# Redesigning a nanobody against a DUF2442 protein

The target was a DUF2442 domain-containing protein from Chloroflexota, possibly one domain of it: MVWIVDAKYVKDYQIWLRFNDNTEKIIDFKQKIFSENRRIFMPLKDMEYFKQVFLNRDSDTIQWPNGADIAPETLYGWQPIPVLQREPAM

The starting nanobody, numbered sequentially along its chain, was: QVQLVQSGGGLVQAGGSLRLSCAASVRGFSILIMGWYRQAPGKQRELVADIILGDTLNYADSGKGRFTISRDNAKNTVYLQMNRLKPEDTAVYYCHAIVLGRDVYDAWGQGTQVTVSS

Computed backbone of the complex, before any changes:
């Protein structure tokens, strides 16, 4: 069972997460947010609103003031910031 | 507060190479992201490359294929190896860190001039 034990806004649409197994990720939510059509997530397209993310200690996951949240298991399986367009070896 | 100490800039001919270094002084802080921005005269500061959580590398298109970022985790030091330099790479280069203390905040180095002559 995986739960979020710490979370912080980083920059842009990126959030740092630490899980109960000490796994850490920085996840970029931009594509998810801008492809999302559910009304509760629409305010997250505003970066100043997105920055208001907090760790809800009752649910052990991240939440925004309007009640939008994302399950810890979903975030745990989420690809971290992609490494596409890596510099080739010299 | 985290202090970032930069070294390694200067003047080089086009086609040449430079290596920038940035050492982070940490006291009770974690470095989440560390890397390099640059600012040319009359332009906005732009990302060049960074390292996320010490192991995930991210490069802007401007230096793609020519620049390599690396980190010495034991010394909290990042390096930017810049090869095949062009006059367009002329800028002030700033070390940047996203730091986790009680909260998350930015730390910036003082900047170092890189000048590429044709």
């Amino acid at each position: 069972m995986v739960w979020i034990v710490d979370a912080k806004y980083v920059k842009d649409y990126q959030i740092w997460l630490r899980f109960n197994d000490n796994t850490e990720k920085i996840i970029d939510f931009k594509q998810k947010i801008f492809s999302e059509n559910r009304r509760i997530f629409m305010p997250l397209k505003d970066m100043e609103y997105f920055k208001q993310v907090f760790l809800n200690r009752d649910s052990d996951t991240i939440q925004w003031p309007n009640g939008a949240d994302i399950a810890p298991e979903t975030l745990y399986g989420w690809q971290p910031i992609p490494v596409l367009q890596r510099e080739p070896a010299m | 507060q985290v202090q970032l100490v930069q070294s390694g800039g200067g003047l080089v001919q086009a086609g040449g190479s430079l290596r920038l270094s940035c050492a982070a002084s940490v006291r009770g802080f974690s470095i989440l992201i560390m890397g390099w921005y640059r600012q040319a005269p009359g332009k906005q500061r732009e990302l060049v490359a960074d390292i996320i959580l010490g192991d995930t590398l991210n490069y802007a298109d401007s230096g793609k294929g020519r620049f390599t970022i690396s980190r010495d985790n034991a010394k909290n030091t990042v390096y930017l190896q810049m090869n095949r330099l062009k006059p367009e790479d002329t800028a002030v280069y700033y070390c940047h860190a996203i730091v986790l203390g009680r909260d998350v905040y930015d730390a910036w180095g003082q900047g170092t001039q890189v000048t590429v002559s044709s």

All structures and binding effects here are computed predictions, and none has been tested in an experiment.

Step 1. The starting nanobody, serving as the parent sequence, received Leu53Trp and Thr56Lys in CDR2, and the pair was predicted to diminish binding. Leu53 had rested against the target's Lys25 and Ile26, and Thr56 against its Val83. The variant could not be placed reliably on the target. A bulky indole or a new charge might have upset these contacts, but the two effects could not be separated.

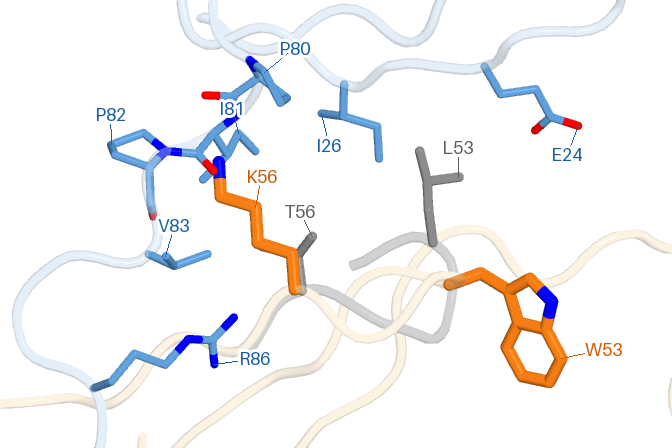
Leu53Trp and Thr56Lys are overlaid on the parent pose, with old side chains in gray, new ones in orange and target residues, including Ile26 and Val83, in blue. Throughout, dashed lines are the polar contacts of just the one model drawn; only those that persist from model to model count as bonds in the text.

Step 2. Tyr59Asp in CDR2 and Asp103His in CDR3 were together expected to hurt binding. Tyr59 had lain against the target's Glu87, while Asp103 only grazed its Lys8. No dependable binding mode emerged. Both substitutions looked electrostatically unfavorable, since one put an acid near a glutamate and the other removed an acid near a lysine.

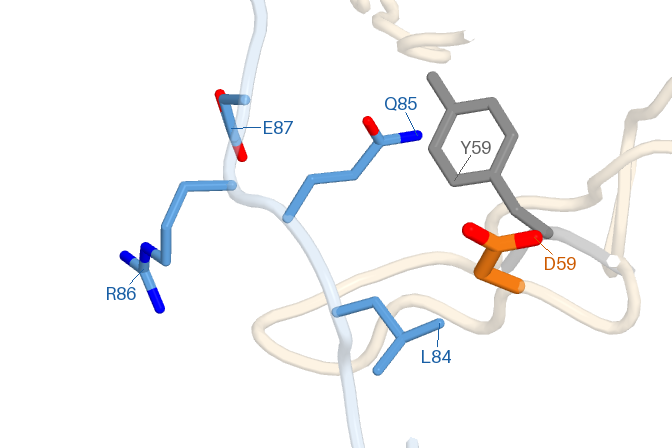
Tyr59Asp is shown with the target's Leu84, Gln85, Arg86 and Glu87.

Step 3. With Leu53Ile alone in CDR2, the nanobody was predicted to bind worse. The leucine had sat against the target's Lys25 and Ile26, whereas the isoleucine variant found no convincing position. These side chains share their size and hydrophobicity, but isoleucine branches closer to the backbone, so shape probably mattered here.

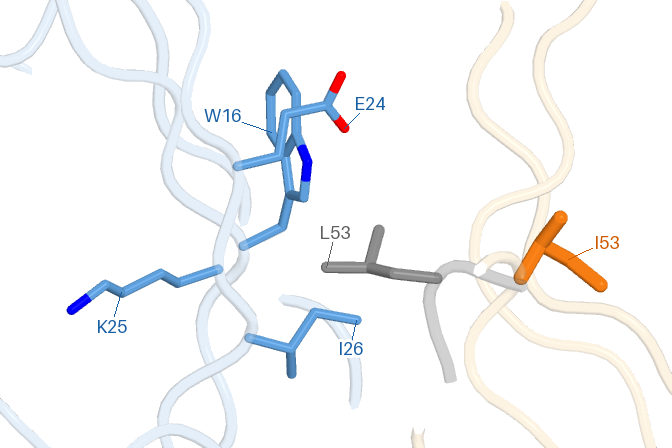
Leu53Ile is overlaid on the parent pose beside the target's Trp16, Glu24, Lys25 and Ile26.

Step 4. The neighboring CDR2 substitutions Asn58Tyr and Tyr59Asn were predicted to diminish binding. Asn58 had made no consistent contact with the target, so the exchange moved the aromatic ring to an unengaged position and away from the target's Glu87. The modeled complex became uncertain. Losing the ring at 59 would fit step 2 as well, although neither step changed that position alone.

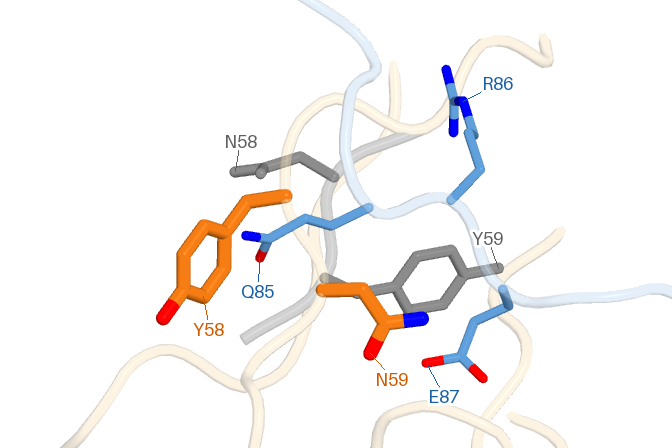
Asn58Tyr and Tyr59Asn are overlaid on the parent pose near the target's Gln85, Arg86 and Glu87.

Step 5. Combining Leu32Tyr in CDR1 with Leu53Trp in CDR2 was expected to hurt binding. Leu32 had leaned on the target's Trp16, and Leu53 on its Lys25 and Ile26. With both leucines replaced by larger, stiffer aromatics, the model settled on no clear arrangement. Crowding against the target's strands was a plausible cause at either site.

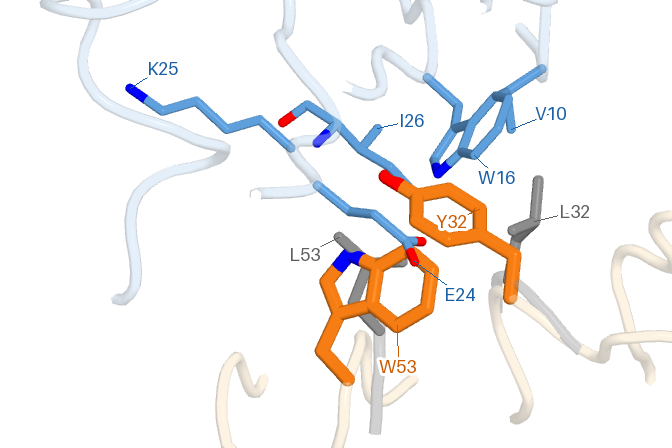
Leu32Tyr and Leu53Trp are overlaid on the parent pose with the target's Trp16, Lys25 and Ile26.

Step 6. A variant carrying Leu32Phe in CDR1 and Asn58Pro in CDR2 was predicted to bind worse. Its placement was unreliable, leaving no evidence that phenylalanine could take over leucine's contact with the target's Trp16. Asn58 had no lasting contact to lose, but proline restricts the backbone and removes an amide hydrogen, so it could have disturbed the nanobody itself.

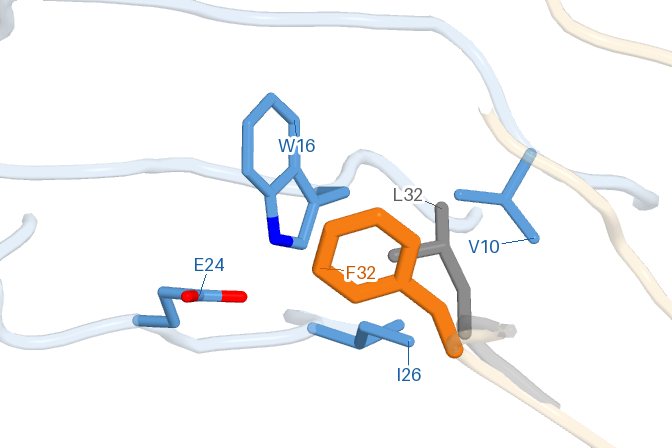
Leu32Phe is overlaid on the parent pose near the target's Val10, Trp16, Glu24 and Ile26.

Step 7. Ile33Ser in CDR1 and Ile98Val in CDR3 were jointly predicted to diminish binding. The two isoleucines had met the target's Ile26 and Val10, respectively. Both replacements were smaller, and serine was also polar, so the pair probably left this hydrophobic surface less well covered. No trustworthy complex resulted.

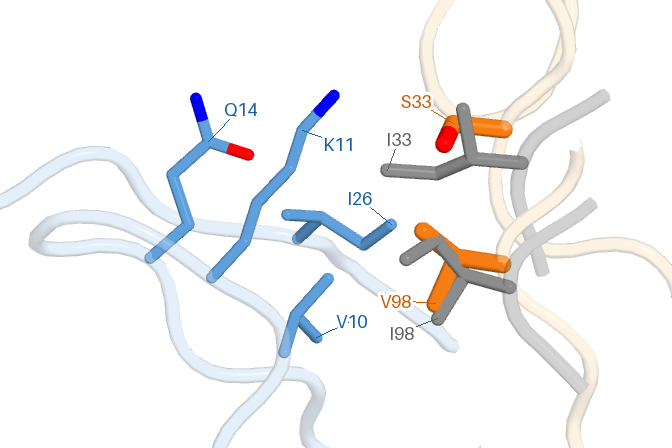
Ile33Ser and Ile98Val appear with the target's Val10, Lys11, Gln14 and Ile26.

Step 8. Ile33Thr in CDR1, paired with Leu57Lys in CDR2, was expected to hurt binding. Ile33 had touched the target's Ile26 and Leu57 its Arg86, but the variant's position could not be pinned down. Threonine kept isoleucine's branching while giving up nonpolar surface, and lysine brought a positive charge toward an arginine. Either could have been costly.

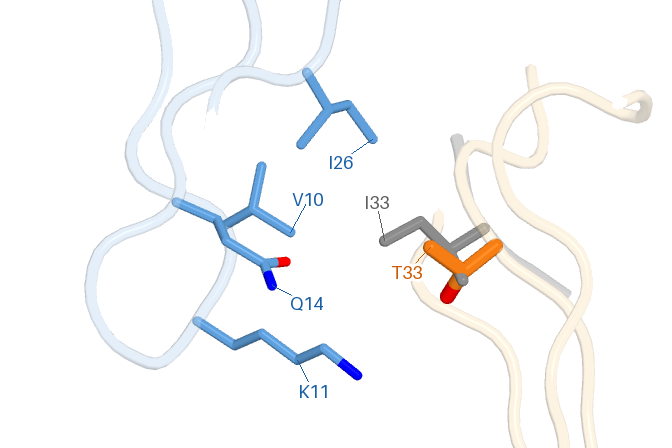
Ile33Thr is shown near the target's Val10, Lys11, Gln14 and Ile26.

Step 9. Ser30Arg in CDR1 was predicted to leave binding about the same. Serine had no consistent partner, whereas the longer arginine reached the target's Glu24 and formed a salt bridge. Exposed ion pairs often gain little, because both charges must shed water and flexible side chains must hold still, which may explain the result. The substitution was not kept.

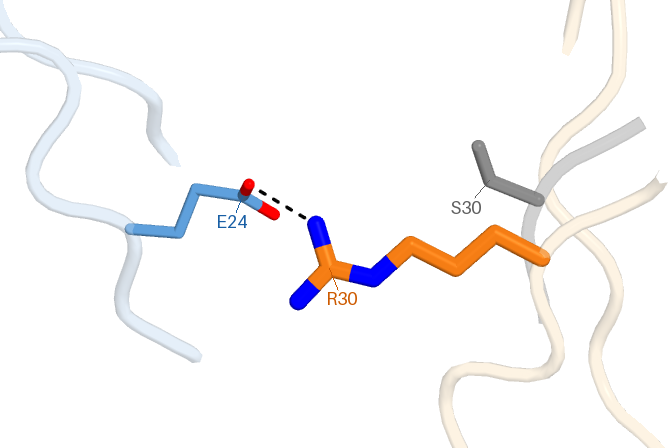
Ser30Arg is shown with the target's Glu24.

Step 10. Ile98Glu in CDR3 was predicted to make the nanobody bind worse. Isoleucine had offered a hydrocarbon surface to the target's Val10, and with glutamate there the model found no credible complex. A carboxylate is costly to bury against valine, and the target's adjacent Lys11 apparently did not compensate.

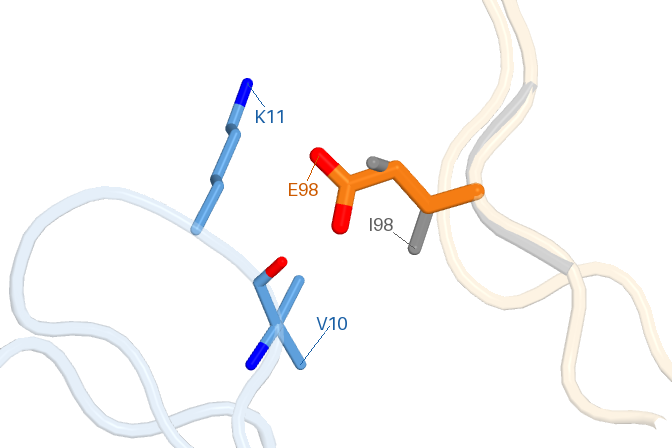
Ile98Glu is overlaid on the parent pose beside the target's Val10 and Lys11.

Step 11. Leu53Ile in CDR2 together with Leu100Gly in CDR3 was expected to hurt binding. Glycine removed the side chain that had lain against the target's Lys8 and Trp16, while isoleucine reshaped the one facing its Lys25 and Ile26. The binding mode was unresolved. Since Leu53Ile had been unfavorable alone, this step said little about glycine's own cost.

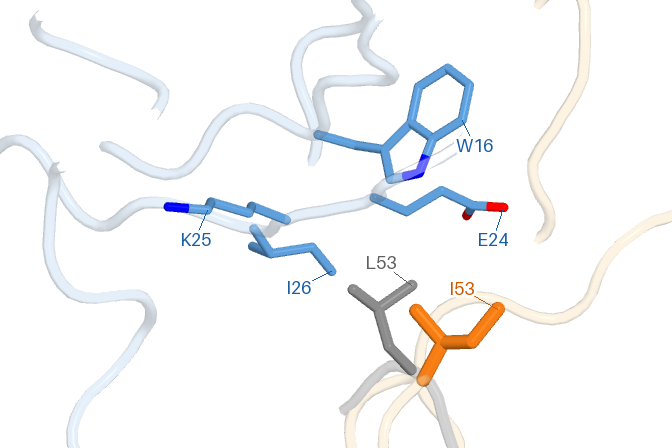
Leu53Ile is overlaid on the parent pose with the target's Trp16, Glu24, Lys25 and Ile26.

Step 12. Ile52Tyr in CDR2 and Ile98Tyr in CDR3 were predicted to boost binding greatly. Ile52 had touched the target's Ile26 and Ile81. Tyr52 kept the Ile26 contact, lay against the target's Gln14, and hydrogen-bonded to both Gln14 and Lys11. Tyr98 still covered the target's Val10 and now reached Lys11 too. Elsewhere, the nanobody's Val104 gained a contact with Val10, and its Leu53 lost the one with Lys25. Tyrosine probably suited this mixed surface because its ring covers nonpolar atoms while its hydroxyl can engage polar ones. Neither substitution could be credited alone, and both entered the parent sequence.

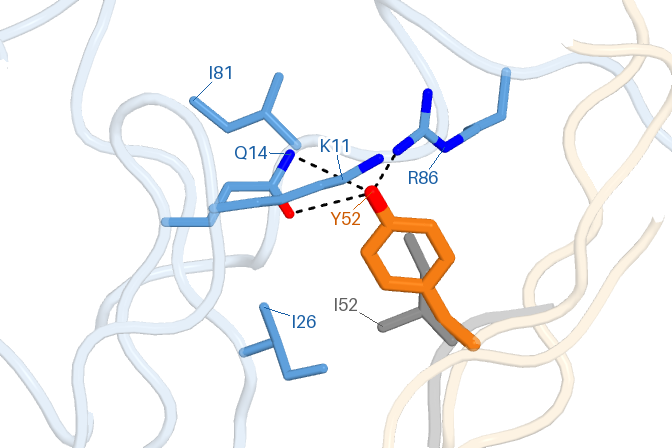
Ile52Tyr is shown among the target's Lys11, Gln14, Ile26, Ile81 and Arg86.

Step 13. Leu100Glu and Arg102Lys, both in CDR3, were predicted to diminish binding sharply relative to the new parent sequence. Leu100 had nestled against the target's Lys8 and Trp16, and Arg102 had made a backbone hydrogen bond to Lys8. The variant had no well-defined position. Lysine could in principle preserve a backbone bond, making the charge beside Trp16 the likelier culprit, though this was not isolated.

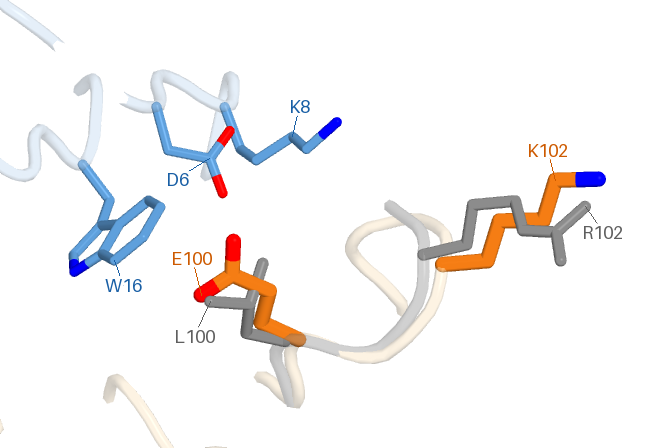
Leu100Glu and Arg102Lys are overlaid on the parent pose near the target's Asp6, Lys8 and Trp16.

Step 14. The single CDR1 substitution Ile33Gln was expected to hurt binding badly. In the parent sequence, Ile33 contacted both Lys11 and Ile26 of the target, but with glutamine no reliable complex formed in the model. Along with the serine and threonine variants, this suggested that the position needed a nonpolar side chain.

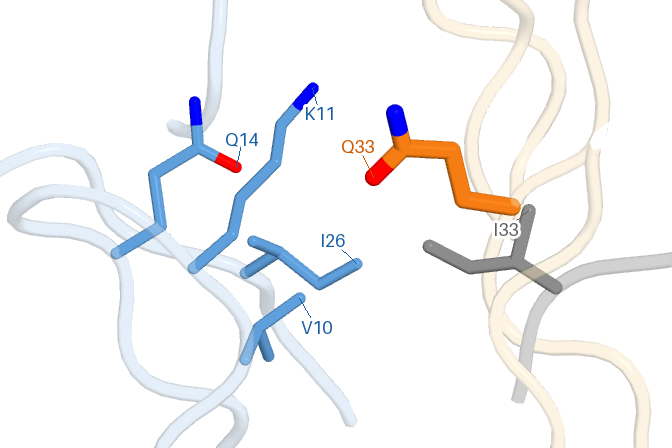
Ile33Gln appears beside the target's Val10, Lys11, Gln14 and Ile26.

Step 15. With Tyr52Trp in CDR2, the nanobody was predicted to bind far worse. Tyr52 had hydrogen-bonded to the target's Lys11 and Gln14 while resting on Gln14 and Ile26. The tryptophan variant could not be positioned with confidence. Its ring is wider and lacks the hydroxyl, so the site probably depended on tyrosine's particular shape and polar tip more than on aromaticity.

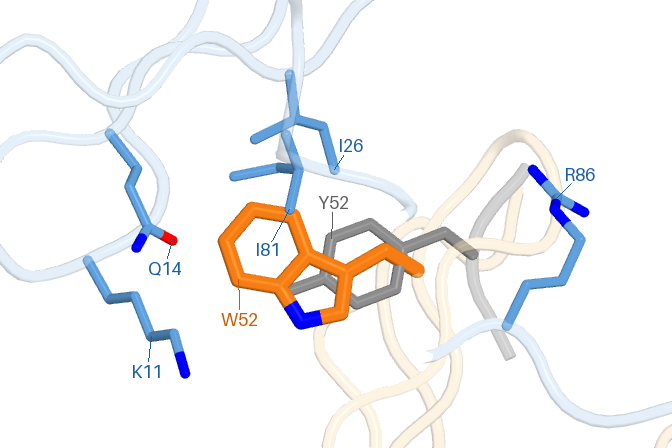
Tyr52Trp is shown with the target's Lys11, Gln14, Ile26, Ile81 and Arg86.

Step 16. Pairing Tyr52Trp in CDR2 with Leu100Phe in CDR3 was predicted to diminish binding severely. The variant gave up the tyrosine that bonded to the target's Lys11 and Gln14 and enlarged the residue facing its Lys8 and Trp16. Its placement was again uncertain. Phenylalanine did not rescue the tryptophan substitution, but its own effect remained unknown.

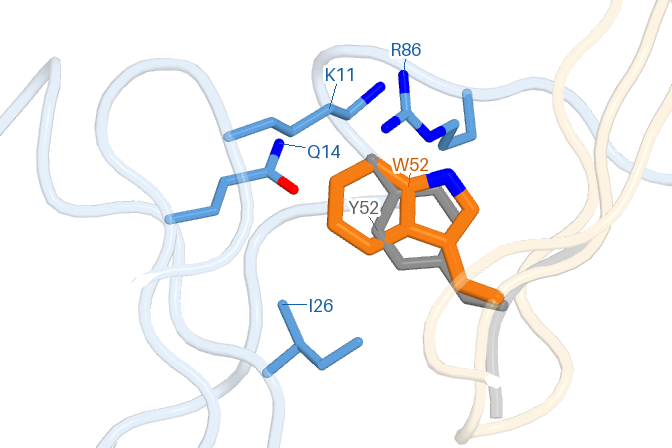
Tyr52Trp is overlaid on the parent pose near the target's Lys11, Gln14, Ile26 and Arg86.

Step 17. Ser30Lys in CDR1 and Thr56Tyr in CDR2 were expected to help binding. Where serine had no steady partner, Lys30 lay against the target's Glu24 and formed a salt bridge with it. Thr56 had by then been touching the target's Arg86, whereas Tyr56 met its hydrophobic Ile81. The nanobody also shifted, and its Ile33 lost contact with the target's Ile26. Because arginine had bridged to Glu24 without benefit in step 9, the ion pair was not necessarily the source of the gain. Both substitutions joined the parent sequence.

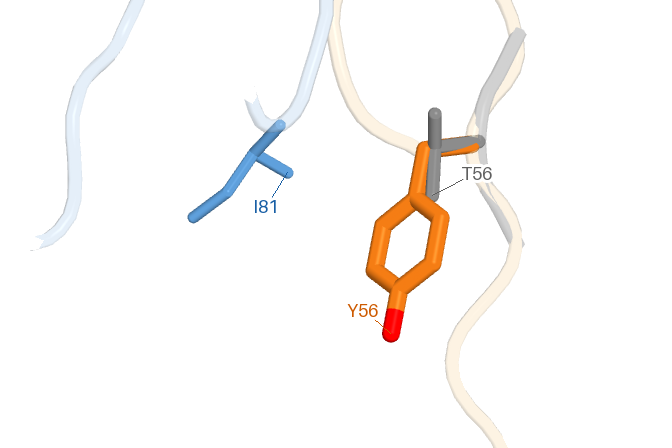
Thr56Tyr is shown beside the target's Ile81, with the previous nanobody overlaid on the new pose.

Step 18. Asp55Lys in CDR2 was predicted to boost binding. Neither aspartate nor lysine made a consistent target contact, so direct interactions did not explain the gain. The nanobody shifted again: its Ile33 regained the target's Ile26, and its Leu53 picked up Lys25 and Ile26, while contacts from Ile33 to Lys11 and from Tyr56 to Ile81 disappeared. The charge reversal may have acted indirectly, through the loop's conformation or longer-range electrostatics. It was kept.

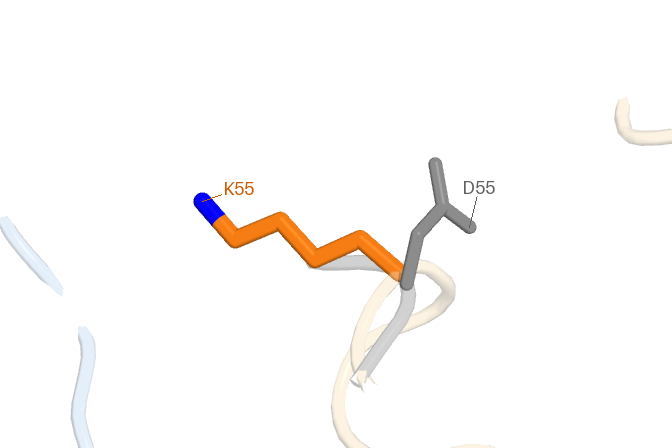
Asp55Lys is shown with the previous nanobody overlaid on the new pose and no target residue close enough to draw.

The best design carried Ser30Lys, Ile52Tyr, Asp55Lys, Thr56Tyr and Ile98Tyr. It had a confidently modeled interface and was predicted to bind far better than the starting nanobody.

Its sequence was: QVQLVQSGGGLVQAGGSLRLSCAASVRGFKILIMGWYRQAPGKQRELVADIYLGKYLNYADSGKGRFTISRDNAKNTVYLQMNRLKPEDTAVYYCHAYVLGRDVYDAWGQGTQVTVSS

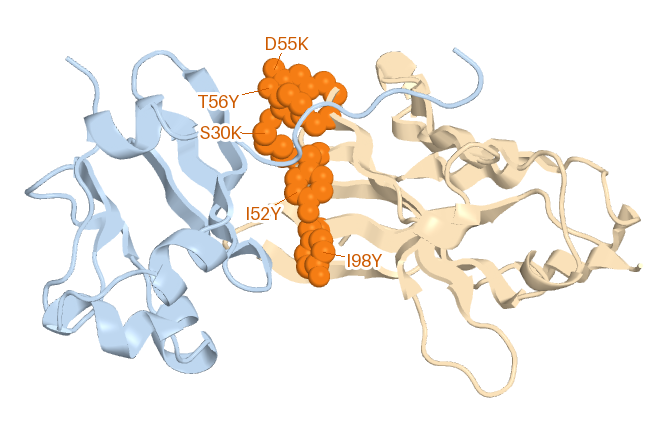
The final complex shows the target in pale blue and the nanobody in pale orange, with side chains that differ from the start as orange spheres.

Overall, the predictions favored close coverage of the target's strands around Val10, Lys11, Gln14, Trp16 and Ile26. The largest gain came from two nanobody tyrosines introduced together: Tyr52, which hydrogen-bonded to Lys11 and Gln14 and ultimately touched Ile26 and Ile81, and Tyr98, which covered Val10 and Lys11. Around them, the models favored aliphatic side chains, with the nanobody's Ile33 on Ile26, Leu53 on Lys25 and Ile26, Leu32 on Trp16, Leu100 on Lys8 and Trp16, and Val104 on Lys8 and Val10. Single substitutions supported Ile33 and Leu53 directly, while Leu32 and Leu100 were only ever changed in pairs.

At the edges, the favored design met the target's Glu24 with Lys30, its Glu87 with Leu57, and its Lys8 with a salt bridge from Asp103 and a backbone hydrogen bond from Arg102. Lysine was preferred to aspartate at nanobody position 55 despite having no steady partner. The predictions argued against polar residues at nanobody position 33, glutamate at 98, tryptophan at 52 and even isoleucine at 53, and they gave no reason to expect a gain from an added salt bridge alone.